Mutating a nanobody against a rhodanese domain-containing protein

The target is a rhodanese domain-containing protein from Saprospirales.

Target sequence: MWTKDIKNVRAGTLIDVRYREEFDQCNVPGSVNIPWDLHLYYLDELMEYPKPLVFFCEEGYRSGLVALSLQTLGFEEVYNGGCWLDVLNELEADVLTAA

Starting nanobody, numbered sequentially: EVQLVESGGGLVQPGGSLTLSCAASGFTSGLALMAWYRQAPGKKRELVAGISKDGEQEYMDSVKGRFTISRDNAKNSVYLQMNSLRAEDTAVYYCAAASFSYRPLAYWGQGTLVTVSS

A model of the two together, with the target as the first chain:
Amino acid sequence: MWTKDIKNVRAGTLIDVRYREEFDQCNVPGSVNIPWDLHLYYLDELMEYPKPLVFFCEEGYRSGLVALSLQTLGFEEVYNGGCWLDVLNELEADVLTAA
Amino acid sequence: EVQLVESGGGLVQPGGSLTLSCAASGFTSGLALMAWYRQAPGKKRELVAGISKDGEQEYMDSVKGRFTISRDNAKNSVYLQMNSLRAEDTAVYYCAAASFSYRPLAYWGQGTLVTVSS
């Protein structure tokens, strides 16, 4: 079961690591799609994106693998956001709080 | 505290096979994800394959169809069956275990060397 402690989801970059066809069907508005198995081709972009980097997917499994991979490559402020729907809900809650 | 011990590495010819094992001990109840990473000489550590507590398997494209990850929850062990080995598979292979959490925290083994050379 995923522990939900995501905070301040608007502070950095939201990255959906699902496959492109999953992302195209529905997604978190404003997120970037980098399929999990292609993440090593996007290292330059990942270094330049505003931090924190919050990765998410369908259940948090693929995003967990990516977050750990980047952590071993020396990335700081990389997080596993879990399910994309939970990230979307947290984003909506953050907007309401800011308003 | 979790400790991970890898075994099964060695010297093998191209096209050969090896099975890597990783045994987890200590407090393992929260470990939803286990994975294999590898680090080739002069390169950074990279993901190879992962397996969830429920048995869902994911592979990087470079190993898909050649490697199989599996898990024995009763023994807290994970295995990597490596077939059709190539020279580029030469690396130290590391076992990793992690909980599902927002902040990724992993436990790592000490590694086992796989050398693929004719």

The structures and binding effects described here may be plausible, but all are computed rather than measured.

The first step is E58I/A98Y. The binder's E58, in CDR2, lies against target W36, Y61, R62 and L65, while its A98, in CDR3, only grazes target L68. Predicted affinity falls sharply, and the starting sequence remains the working design. The variant cannot be placed reliably on the target, so its contacts are unknown. Isoleucine removes a negative charge beside target R62, and tyrosine may be too bulky for an alanine's space; either could be responsible.

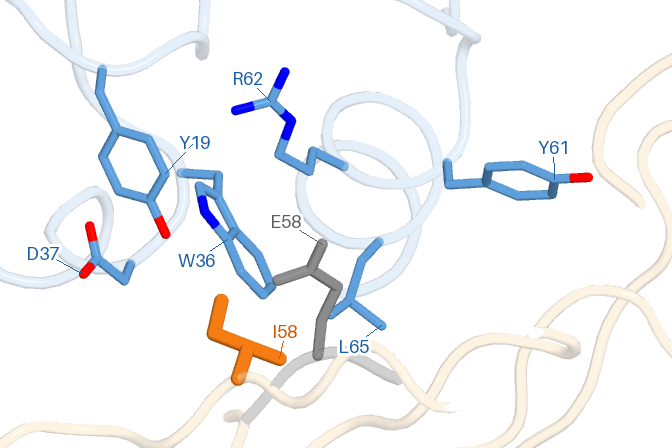
E58I beside target W36, Y61, R62 and L65, with the old side chain gray, the new one orange and target residues blue. The close-ups each come from a single predicted structure, whose polar contacts are dashed; only those that persist from model to model count as bonds in the text.

Next comes S101M, at a CDR3 serine that brushes target W2 and N80. Predicted affinity is essentially unchanged, and the mutation is not kept. Methionine makes only glancing contact with target N80, so its longer, greasier side chain apparently finds nothing to fill.

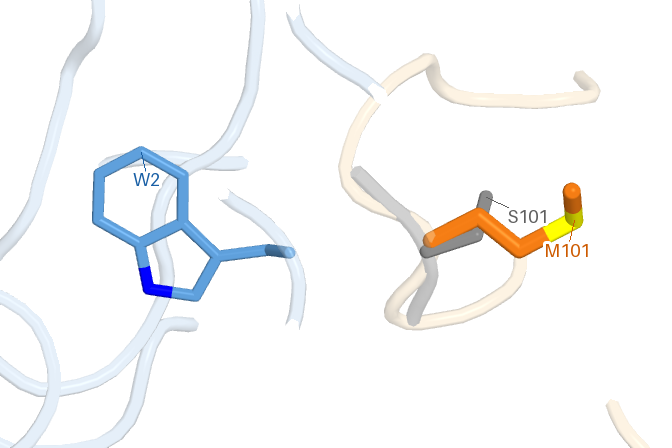
S101M shown with target W2.

F100V replaces the neighboring CDR3 phenylalanine, which rests against target W2 and Y61. The mutation is expected to reduce affinity, so F100 stays. No dependable binding geometry emerges, but a short, branched valine probably cannot reach the aromatic residues that the phenyl ring meets.

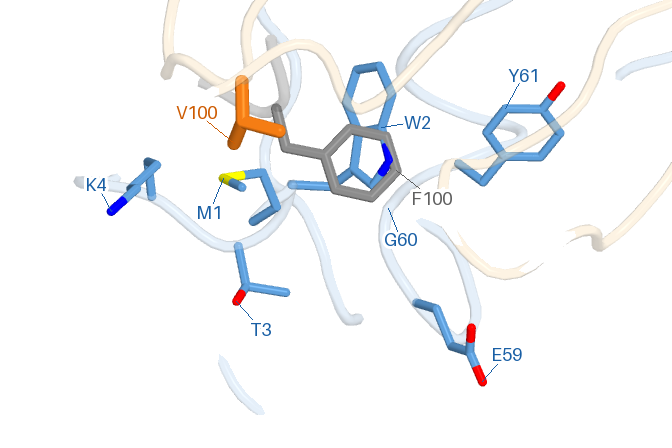
F100V with target W2, G60, Y61 and their neighbors.

In CDR1, L33I alters a leucine that contacts Y61, G64 and L65 on a target helix. Predicted affinity holds about level, and the working design keeps leucine. Isoleucine still meets target Y61 and G64, though it loses the packing against L65. A hydrophobic side chain of the same size seems to be an adequate substitute.

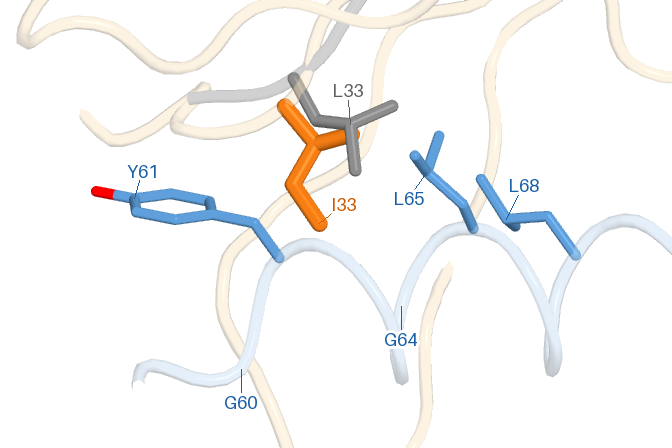
L33I facing target Y61, G64, L65 and L68.

S52M lengthens a CDR2 serine that sits against target Y61. Predicted affinity falls, and the mutation is dropped. The modelled complex is too uncertain to show new contacts. In the working design, the backbone of binder G50 and I51 hydrogen bonds to the same tyrosine, so a larger residue at 52 may disturb a close fit.

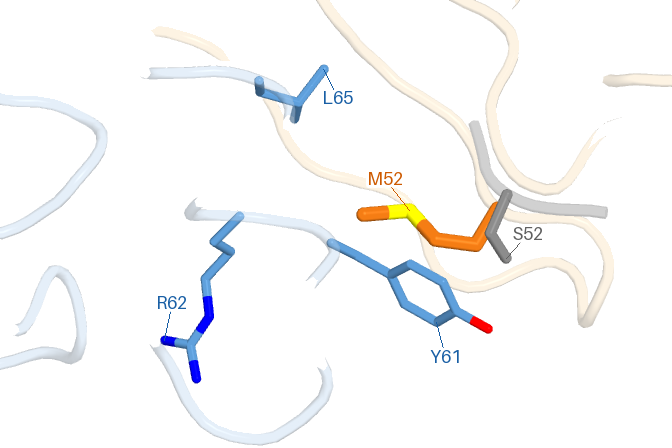
S52M near target Y61, R62 and L65.

The next step is Q57Y/P104E. Q57, in CDR2, has no lasting contact with the target, whereas P104, in CDR3, touches target A67 and makes a backbone hydrogen bond to target Q71. The pair is expected to reduce affinity greatly and is discarded. There is no trustworthy pose to inspect. A charge beside the nonpolar target A67 and L68 is a plausible cause, but the new tyrosine cannot be excluded.

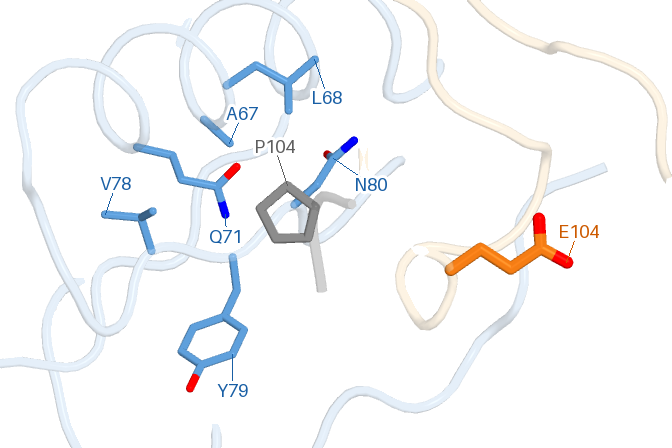
P104E laid onto the earlier design's pose, near target A67, L68 and Q71.

E58V changes only the CDR2 glutamate that lies among target W36, Y61, R62 and L65. Predicted affinity falls steeply, so E58 is retained. Although the variant's placement is unresolved, this step shows that position 58 matters by itself. Valine likely lacks both the reach to cover this patch and the charge to complement target R62, which would also fit the result for E58I/A98Y.

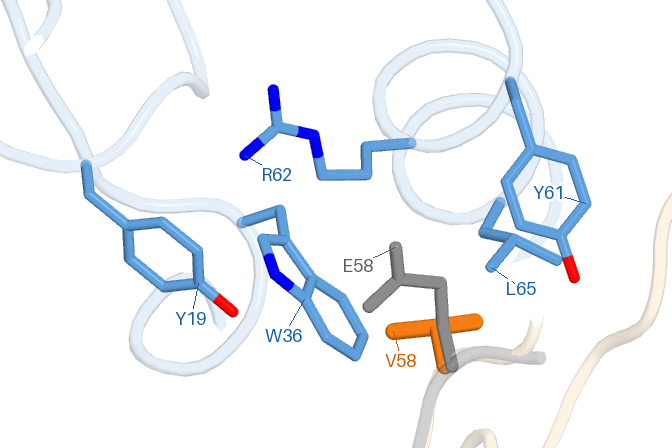
E58V laid onto the earlier design's pose, among target W36, Y61, R62 and L65.

Y102E replaces a CDR3 tyrosine that nestles against target D5, I6, V54 and Y79, with a hydrogen bond from its backbone to that of target N80. This is expected to reduce affinity and is not adopted. The new contacts cannot be assigned. Glutamate presumably gives up the ring's packing while bringing negative charge into a largely nonpolar site next to target D5.

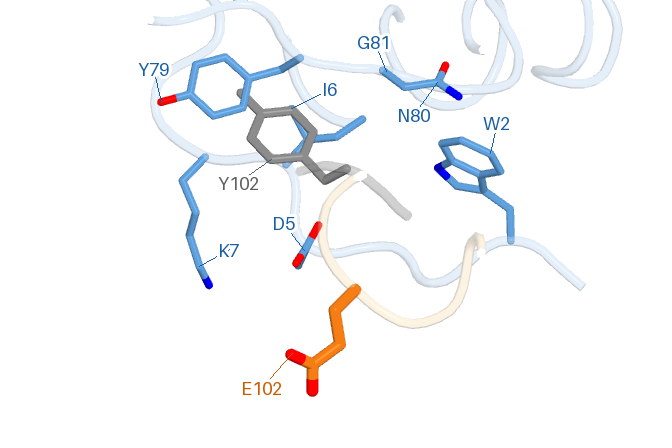
Y102E overlaid on the earlier design's pose, with target D5, I6, Y79 and N80.

S52L/Y102E combines that same mutation with a leucine in place of the serine beside target Y61. Predicted affinity falls a long way, and neither mutation is kept. Again the binder has no well-defined position. The loss is larger than for Y102E alone, which suggests that leucine adds a cost of its own.

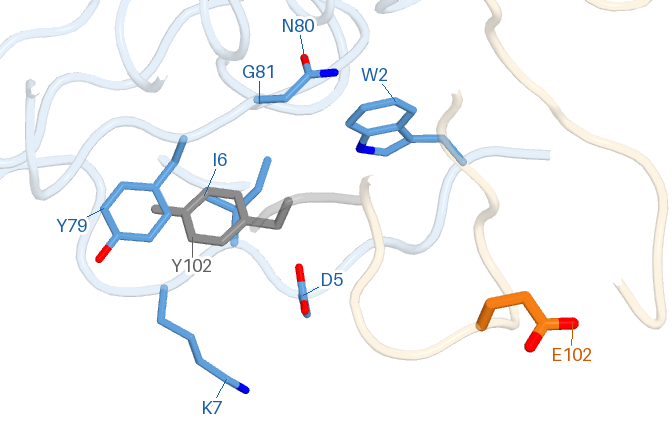
Y102E from S52L/Y102E, overlaid on the earlier design's pose near target W2, D5, I6 and Y79.

R103K/A106G changes two CDR3 residues: R103 leans on target Y79, and A106 on target L68. Predicted affinity rises, and this variant becomes the working design. Lysine keeps the contact with target Y79, while glycine only skims L68, so the contacts do not explain the gain. Glycine might let the loop settle more comfortably, or lysine might fit better against the ring, but neither mutation is tested alone.

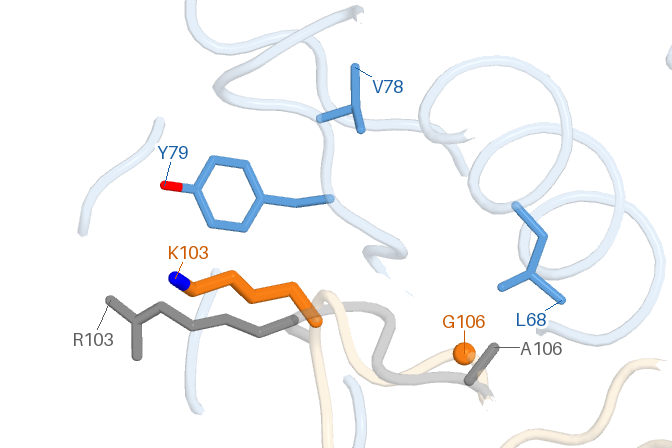
R103K/A106G with target L68, V78 and Y79.

On this new background, L33E puts an acid in place of the CDR1 leucine, which now touches target Y61 and G64. A large fall in predicted affinity follows, and L33 stays. No reliable complex is obtained. Since isoleucine was tolerated here, the likely problem is burying a charge against a helix face that suits hydrocarbon.

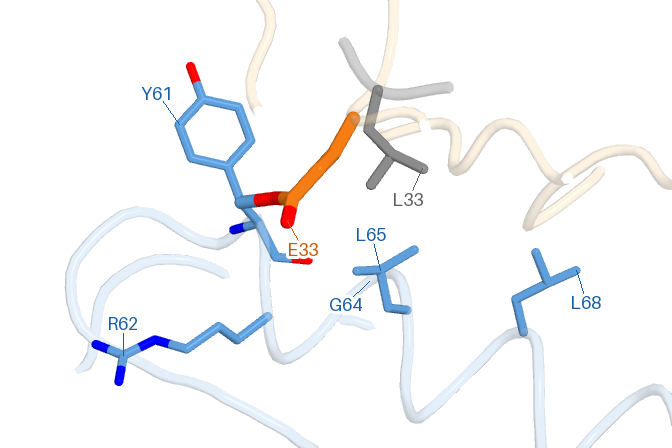
L33E facing target Y61, G64, L65 and L68.

L33G/Y59W removes that leucine's side chain from target Y61 and G64 and enlarges a CDR2 tyrosine that lightly contacts target W36. Together they are expected to reduce affinity severely, and both are set aside. The resulting geometry is uncertain. Glycine probably leaves a gap against the helix, in keeping with the other substitutions at 33, though the tryptophan may contribute too.

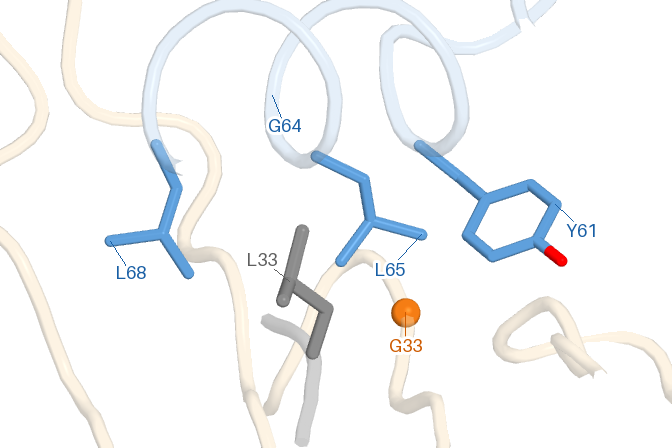
L33G with target Y61, G64, L65 and L68.

S52L is now tried by itself, at the serine adjoining target Y61. Predicted affinity falls sharply, leaving the working design as it is. The leucine's contacts cannot be read with confidence, but as with methionine, crowding around the target tyrosine is a reasonable guess.

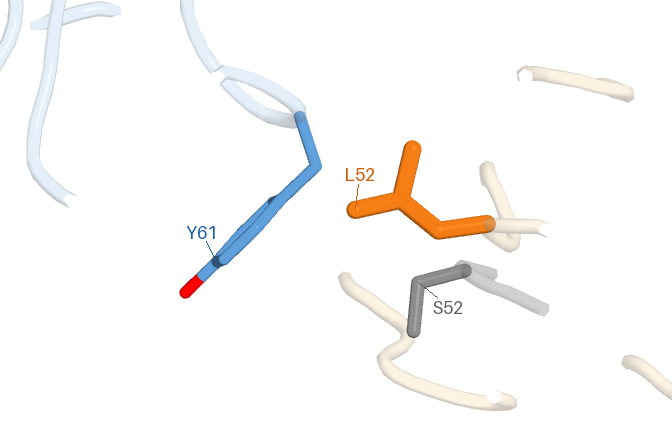
S52L next to target Y61.

S52N gives the same position beside target Y61 a polar side chain only modestly larger than serine. It is expected to reduce affinity greatly and is also dropped. Asparagine still touches target Y61, but the binder shifts its pose. Polarity alone therefore seems insufficient, and serine's small size may be what counts.

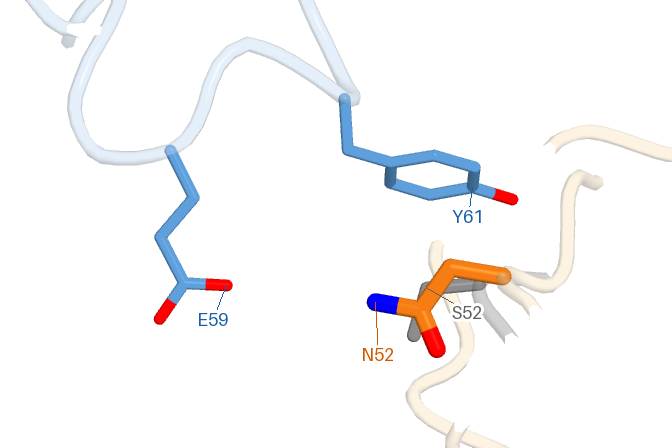
S52N near target E59 and Y61.

S52R/S101I replaces both the serine against target Y61 and the CDR3 serine at the fringe of target W2. Predicted affinity falls heavily, so both serines remain. No convincing arrangement is found, and thus nothing shows arginine pairing with nearby target E59. Bulk at 52 is the likelier culprit, given that 101 accepted methionine, but isoleucine there is not tested separately.

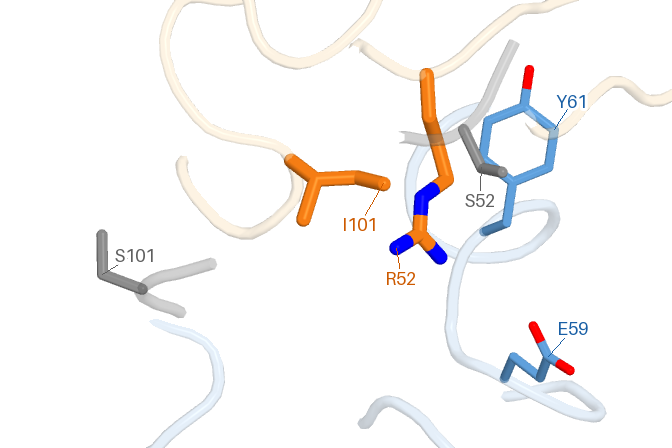
S52R/S101I shown with target E59 and Y61.

In A35V/F100L, the CDR1 alanine has only marginal contact with target L65, and the CDR3 phenylalanine, in the current working design, just brushes target M1, W2 and Y61. The pair is expected to reduce affinity by a wide margin and is rejected. The variant has no clear pose, and such light contacts do not readily explain the loss. Removing the ring may hurt, as with F100V, or valine may crowd the space around position 35.

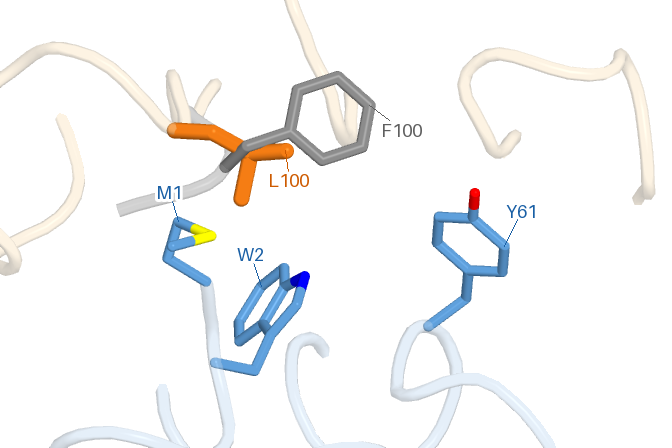
F100L laid onto the earlier design's pose, with target M1, W2 and Y61.

P104V replaces the CDR3 proline whose backbone hydrogen bonds to target Q71. The mutation is expected to enhance affinity and joins the working design. Valine keeps that hydrogen bond and gains no clear new contact, so the reason is uncertain. Freeing the backbone from proline's ring while staying compact and nonpolar may suit this spot near target A67 and L68, where glutamate would bring a charge.

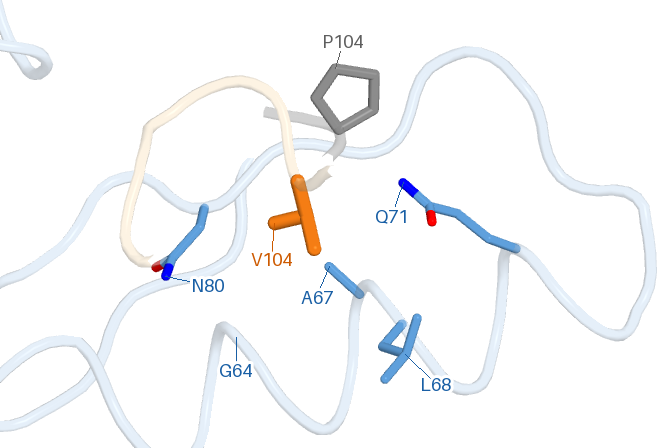
P104V beside target A67, L68 and Q71.

The best design overall carries R103K/P104V/A106G. Its predicted affinity is far above that of the starting nanobody, although the modelled interface is only moderately certain.

Final sequence: EVQLVESGGGLVQPGGSLTLSCAASGFTSGLALMAWYRQAPGKKRELVAGISKDGEQEYMDSVKGRFTISRDNAKNSVYLQMNSLRAEDTAVYYCAAASFSYKVLGYWGQGTLVTVSS

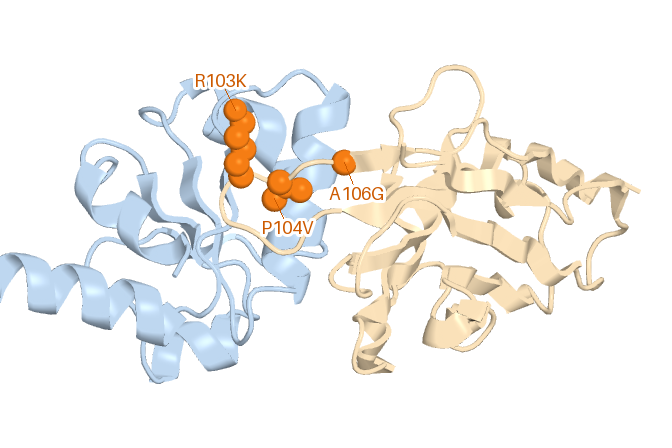
The whole final complex, with the target pale blue, the binder pale orange and the side chains changed by R103K/P104V/A106G as orange spheres.

The predictions favor a binder that fits closely around target Y61 and its helix. On the binder, that means a medium-sized aliphatic residue at 33, either leucine or isoleucine, a small serine at 52 beside the backbone hydrogen bonds of G50 and I51, and glutamate at 58 reaching target W36, Y61 and R62. The framework also contributes in the model, although it is never mutated: binder Y37 hydrogen bonds to target S69 and the backbone of L65, binder L47 and M60 cover target W36, and binder W108 lies on target L68 and T72.

In CDR3, the predictions favor aromatic rings at 100 and 102, the first near target W2 and the second against target W2, V54 and Y79, with its backbone bonded to target N80. The room for improvement appears later in the loop, with valine at 104 and the combination of lysine at 103 and glycine at 106, while position 101 accepts either serine or methionine. The changes to avoid are enlarging S52, swapping E58 for a branched hydrophobic residue, removing the ring at 100 or 102, and placing an acid at 33, at 102 or, less certainly, at 104.